Biochemist: The target is a predicted Zn peptidase from Eubacteriales.

Target sequence: MDPSTVYRQVQALIRHWGTSDPVRLAADMGIRVYDCPDFRDLLGMYTYRWKHRIVLMNPNVSEDLYRMVLAHELGHDQLHRQLAGGEGLQEFQLFRMAGRTEYEANAFAAHLLIDDGELAELVREGYDAEAAASMLCVDVNLLLIKVQQMQKLGVPLKLPYAPDGAFFRNVRE

Starting minibinder: DEDKKRKAMFISILKSFLDEAKEESGNKEKVKEAERMFEEFKAKAKTEKDIKKYTQKFINLLVFIIDILENN

Modelled complex:
Amino acid sequence: MDPSTVYRQVQALIRHWGTSDPVRLAADMGIRVYDCPDFRDLLGMYTYRWKHRIVLMNPNVSEDLYRMVLAHELGHDQLHRQLAGGEGLQEFQLFRMAGRTEYEANAFAAHLLIDDGELAELVREGYDAEAAASMLCVDVNLLLIKVQQMQKLGVPLKLPYAPDGAFFRNVRE
Amino acid sequence: DEDKKRKAMFISILKSFLDEAKEESGNKEKVKEAERMFEEFKAKAKTEKDIKKYTQKFINLLVFIIDILENN
């Protein structure tokens, strides 16, 4: 899917519902979110069947991870409903980049959870990627996906980036 | 065993949803069907070697039970 298409879908969603909070969005959109305390390694799961839009969440994770996983599952609901039949879409690792489907869901989550203006402000103030991610309450890999996406959209962001160049080699473009 | 742990997790989740359906739903016929499907699902945990097939059965039953809860 074209980077501008994912971005515009997120912006339209925020404009339509008036929030970027994934918990409020799920409720407003009629997506049923169930906390499953018996999850261990599974972080979340999205399934779509007979018009039921269902997310199962691992509640035993940090609040920040919960938000990122839920935002990722909303990406599946918006972009990949037809792929969620059969065994559903299961998340054992956030940022598993084993295909376009997972990359697109992470791009959706990055656009949803990271405000463009707030990111631009942090860049202007000279924060590096790890510090900016901490201040945004997101995993640094989600922030790096946001930066990559914005660069593909032609937005000039200069963020000091030291860590893992190998991360982008595994992401389908 | 990873597959055994996952099957046990699926059973626990289904039981939780099924228990809710038994308390909340007035559709006793569908609840009885869900209970029968659940017993069969548990029994197949020992014999079904393909975790993907078992996961598909989990999703089918989960959605069936959620449909009971939402269409009361």

All structures and binding outcomes here are computed rather than measured.

Does the binder mutation pair F17Q/E70N weaken the interaction with the target?

Structural biologist: Yes, it weakens the predicted interaction. Originally, binder F17 rests against target Y34, and binder E70 forms a salt bridge with target R32. Losing the ring and the charge could cost both contacts, but the candidate cannot be placed reliably. The starting design remains the incumbent.

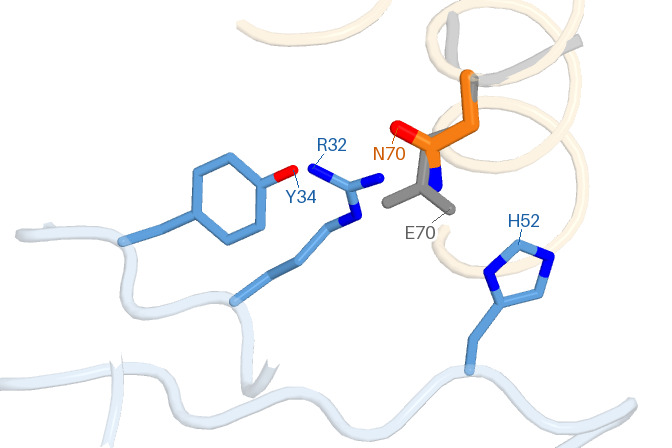
E70N overlaid on the earlier pose, with the old side chain gray, the new one orange, and target R32, Y34 and H52 blue. In every panel, a dashed line is a polar contact in that particular model; some don't hold up in repeat predictions, and the text doesn't count them.

Biochemist: Does K5L/R6L/Q56M improve complementarity at the interface?

Structural biologist: No, predicted binding worsens. In the incumbent, K5 has no steady partner, R6 lies against target F92, and Q56 meets target G86 and E87. All three become hydrophobic, and the resulting pose is too uncertain to show which matters.

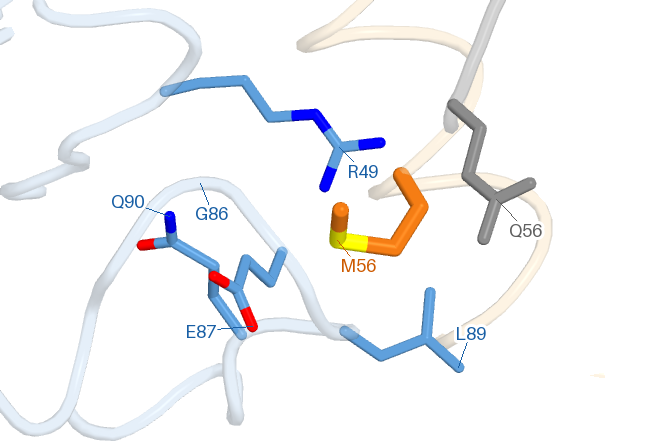
Q56M near target R49, G86 and E87.

Biochemist: Should R6N/I13M/K52F bind worse than the incumbent?

Structural biologist: Yes, it is expected to bind worse. Binder R6, I13 and K52 originally touch target F92, F39 and E87, respectively. Removing two positive charges near acidic target loops may hurt, though no dependable pose emerges.

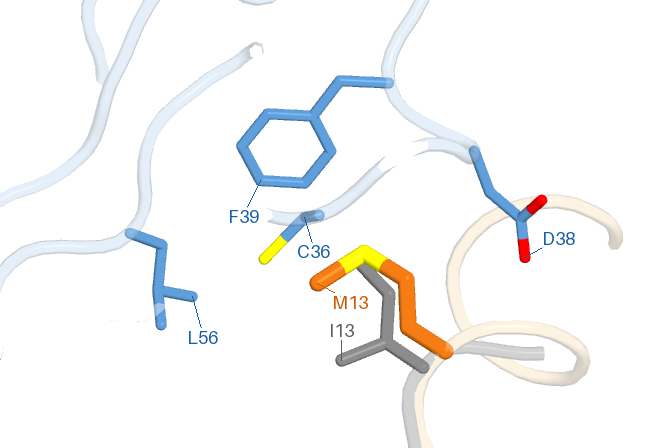
I13M near target C36, D38 and F39.

Biochemist: Does E2K/I59V/N60D weaken the interaction?

Structural biologist: No, the modelled interaction is essentially unaffected. E2K removes a like-charge pairing with target D41, and N60D turns a hydrogen bond to target R49 into a salt bridge. However, the smaller V59 loses target M45 and R49, keeping only E87. Gains and losses may cancel, and the incumbent stays.

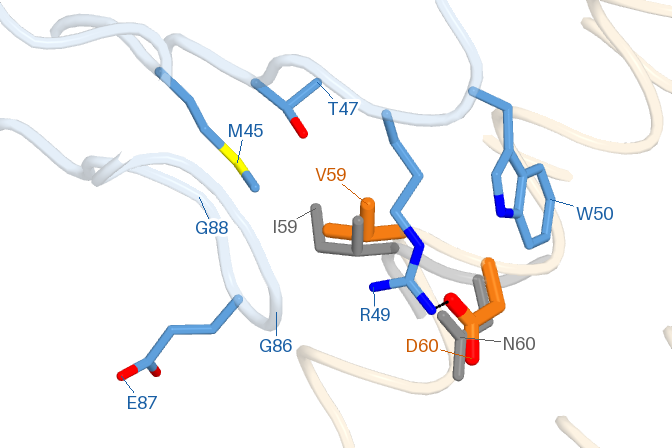
I59V/N60D near target M45, R49, W50 and E87.

Biochemist: Does M9A/F58I/E70K give a better fit?

Structural biologist: No, computed binding worsens, with no trustworthy pose. The mutations shrink binder M9 and F58, which cover target F39 and M45, and put a positive charge where E70 pairs with target R32. Lost packing and repulsion are both plausible causes.

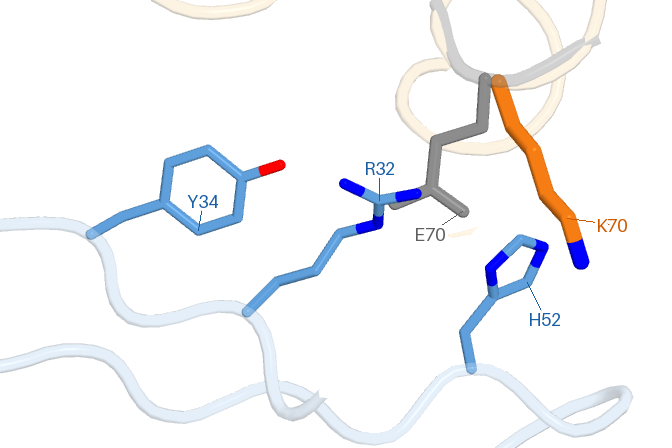
E70K overlaid on the earlier pose, near target R32, Y34 and H52.

Biochemist: In deciding what to keep, should we expect R6I/I13R/F58N to bind worse?

Structural biologist: Yes, the prediction is worse than for the incumbent. Binder I13 and F58 offer greasy surfaces to target F39 and M45, which charged or polar replacements probably suit poorly. The arginine against target F92 goes too. Where this candidate sits is unclear.

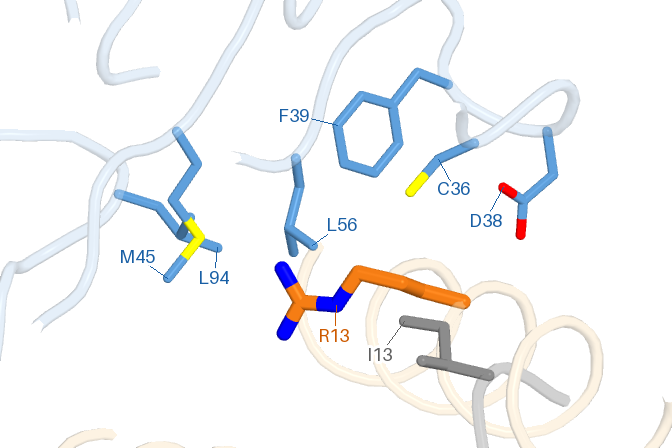
I13R near target D38, F39 and M45.

Biochemist: Does T55L/N60D/I66V loosen the interaction?

Structural biologist: No, the predicted interaction tightens, making this the incumbent. On binder helix 3, D60 forms a salt bridge with target R49 and touches W50 beside it. V66 keeps isoleucine's contacts with target Y34 and I54, while L55 loses threonine's contact with target E87. Elsewhere, binder R6 gains a salt bridge to target D41, and binder I13 reaches target C36. N60D also appears in the earlier neutral candidate, so it cannot simply take the credit.

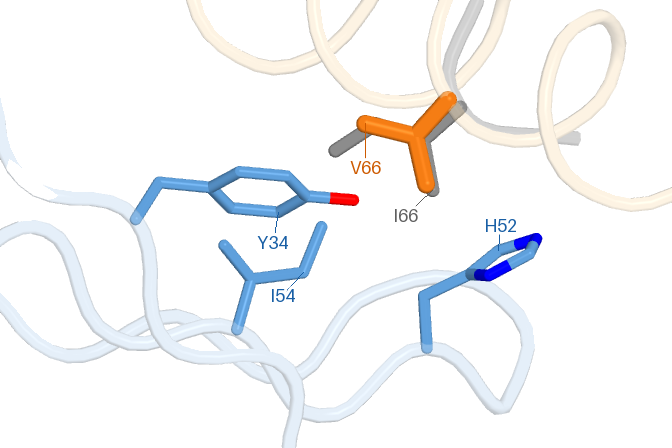
I66V near target Y34, H52 and I54.

Biochemist: Does I11V/I59V/D67M improve complementarity?

Structural biologist: Yes, modelled binding improves, and all three carry forward. Binder D67 only grazes target H52, whereas the longer, nonpolar methionine settles against it, which may help. V59 keeps target R49 and trades target M45 and T47 for G86 and E87. Binder position 11 has no steady partner either way, while binder S16 gains a hydrogen bond to target D38.

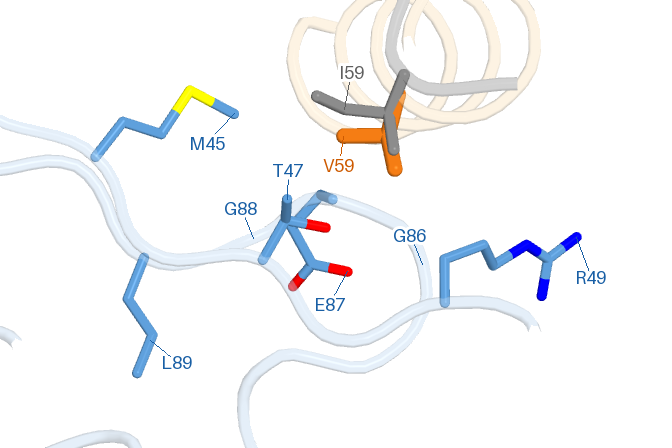
I59V near target M45, T47, R49, G86 and E87.

Biochemist: Should R6L alone bind worse than the incumbent?

Structural biologist: Yes, far worse in the prediction. On binder helix 1, R6 both pairs with target D41 and lies against target F92. Leucine holds neither, and binder F10 and V59 also lose target L42 and G86, respectively. This isolated change suggests that the site needs arginine's reach and positive charge.

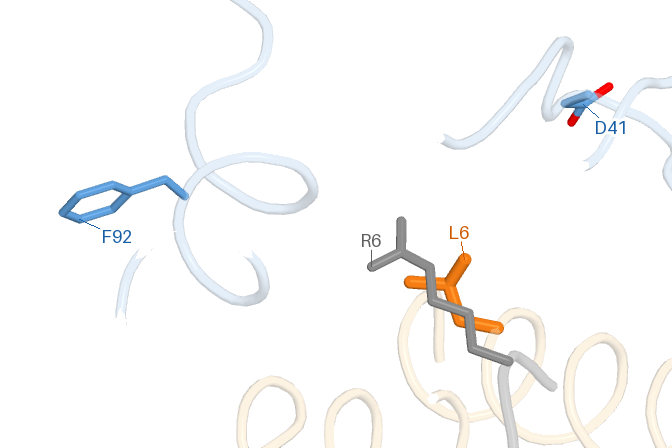
R6L near target D41 and F92.

Biochemist: Does R6I/F58V/F64V weaken the interaction?

Structural biologist: Yes, the computed interaction weakens. I6 loses target D41 and F92, and the short V58 no longer reaches target M45 and L56. Binder position 64 only brushes target W50 before and after. Target D38 gains binder M9 but loses packing from S12 and the hydrogen bond from S16. Either of the first two mutations could explain the decline.

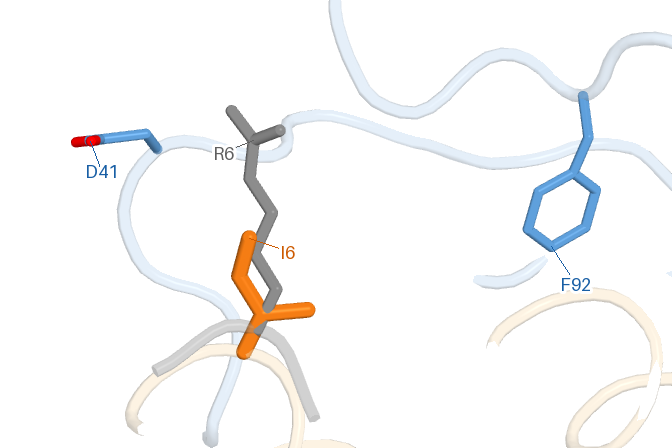
R6I near target D41 and F92.

Biochemist: Does R6M/F17I/V59L make the surfaces more complementary?

Structural biologist: No, predicted binding worsens sharply. M6 is long but uncharged, losing the bridge to target D41 and scarcely reaching F92. I17 still meets target Y34, and L59 exchanges target G86 for T47. Binder F10 and S16 also lose their partners. The pattern resembles R6L, though the other mutations may contribute.

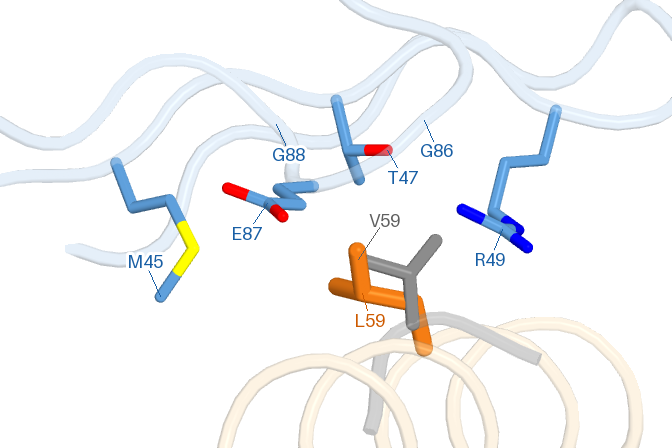
V59L near target T47, R49, G86 and E87.

Biochemist: Would you expect E2D/I13L/Q56I to bind worse than the incumbent?

Structural biologist: Yes, it is predicted to be much worse. D2 escapes the like charge of target D41, and L13 touches target C36 as well as F39. But I56 loses target G86 and only skims E87, while the unchanged binder R6 and F10 lose their partners. Helix 1 may shift, outweighing any local gain.

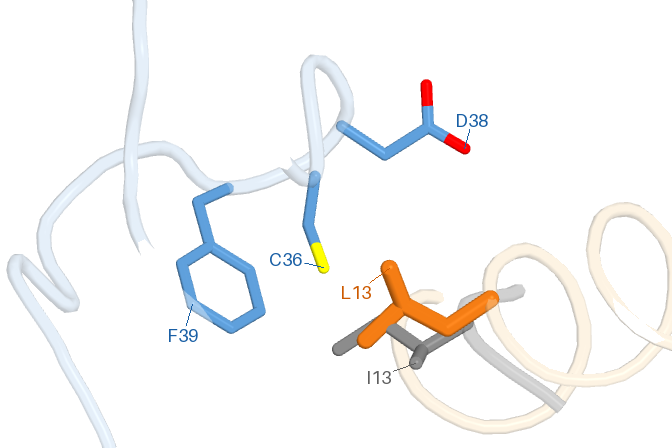
I13L near target C36, D38 and F39.

Biochemist: Does M9Q/F17G/M67A weaken the interaction?

Structural biologist: Yes, it greatly weakens the modelled interaction, leaving no reliable pose. The incumbent's M9 covers target F39 and L42, its F17 meets target Y34, and its M67 meets target H52. The mutations strip nonpolar surface from all three sites, and glycine may also destabilize the helix.

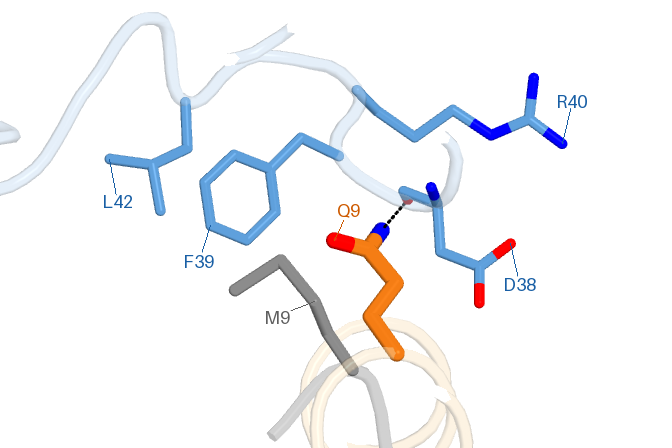
M9Q near target D38, F39 and L42.

Biochemist: Does I13V improve the fit?

Structural biologist: Yes, predicted binding improves, giving a new incumbent. Valine keeps target F39 and adds C36, although binder V59 loses target G86. A slightly smaller branched side chain may seat better here. Leucine also reaches C36 in a much poorer candidate, so that contact alone guarantees nothing.

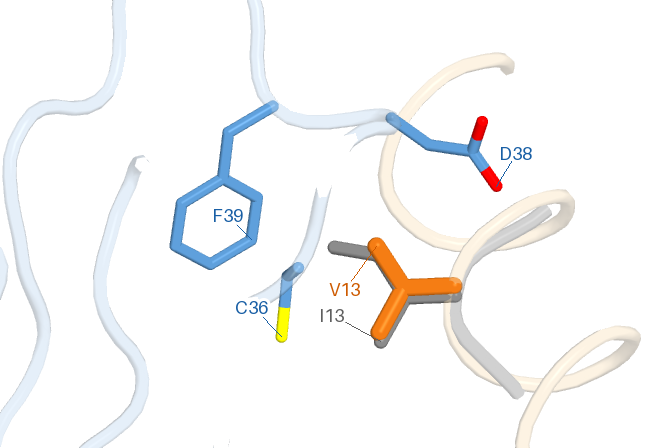
I13V near target C36, D38 and F39.

Biochemist: As we weigh what to keep, should F10W/K52H/V66L bind worse?

Structural biologist: Yes, computed binding is far worse. The bulkier W10 loses target L42 and hardly touches target Q90, while L66 retains target Y34 and I54. Binder H52 gains a hydrogen bond to target E87, and binder L55 reaches Q90. However, binder R6, V13 and F17 lose their links to target D41, C36 and L56, respectively. Added bulk may unseat helix 1, but no single mutation is isolated.

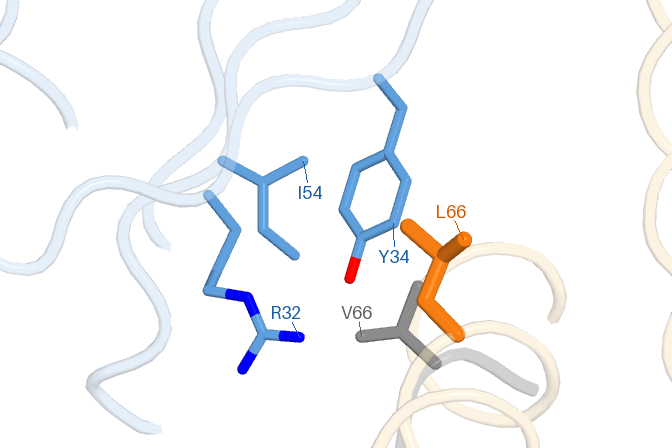
V66L near target R32, Y34 and I54.

Biochemist: Does F38Y/Q56R weaken the interaction?

Structural biologist: No, the predicted interaction tightens, and both mutations are kept. R56 preserves glutamine's packing against target G86 and E87 and adds a salt bridge to E87. That is the likelier explanation, since position 38, on binder helix 2, makes no lasting target contact either way, but an indirect effect remains possible.

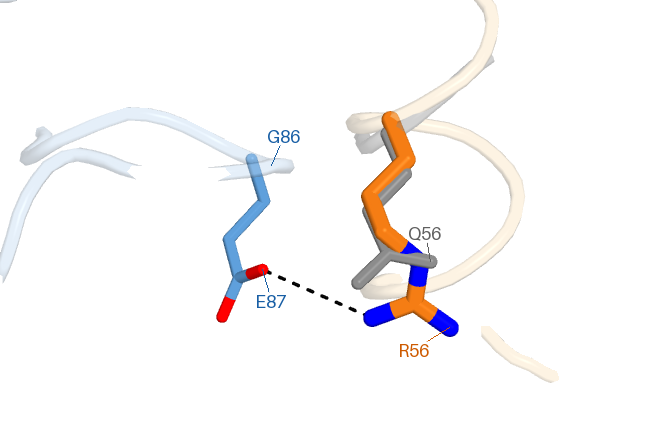
Q56R near target G86 and E87.

Biochemist: Which design is best overall?

Structural biologist: The incumbent, now carrying I11V/I13V/F38Y/T55L/Q56R/I59V/N60D/I66V/D67M. It has a confidently modelled interface and is predicted to bind far better than the starting design.

Final sequence: DEDKKRKAMFVSVLKSFLDEAKEESGNKEKVKEAERMYEEFKAKAKTEKDIKKYLRKFVDLLVFIVMILENN

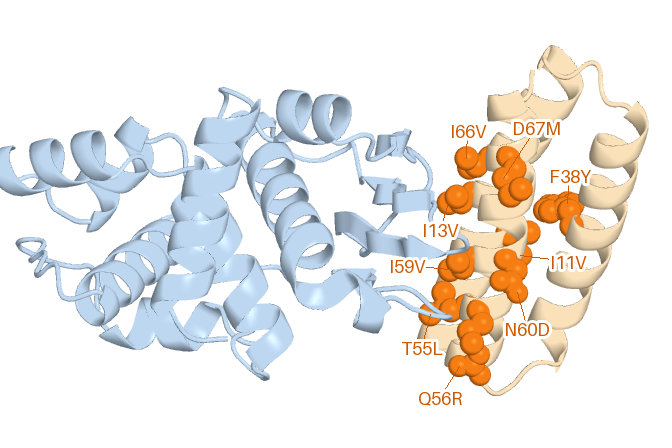
The final complex, with the target pale blue, the binder pale orange, and side chains that differ from the start as orange spheres.

Biochemist: What does this target want from a binder?

Structural biologist: The predictions favor a hydrophobic face on helices 1 and 3, bordered by complementary charges. Single mutations give the clearest evidence: arginine at binder position 6 for target D41 and F92, and valine at 13 for target C36 and F39.

Other preferences rest on contacts and combined mutations. Binder M9, F10, F17, F58 and L62 supply sizeable nonpolar side chains for target Y34, F39, L42, M45 and L56. Compact valines fit binder positions 59, 63 and 66, with methionine at 67 against target H52. Around them, binder R56, D60 and E70 pair with target E87, R49 and R32, respectively, while binder S12 and S16 hydrogen-bond to target D38.

The predictions disfavor replacing binder R6 with a hydrophobic residue, along with combinations that make positions 9, 17 or 58 small or polar, enlarge 10 and 66, or remove the negative charge at 70. They favor new contacts that leave helix 1's hold on the target intact.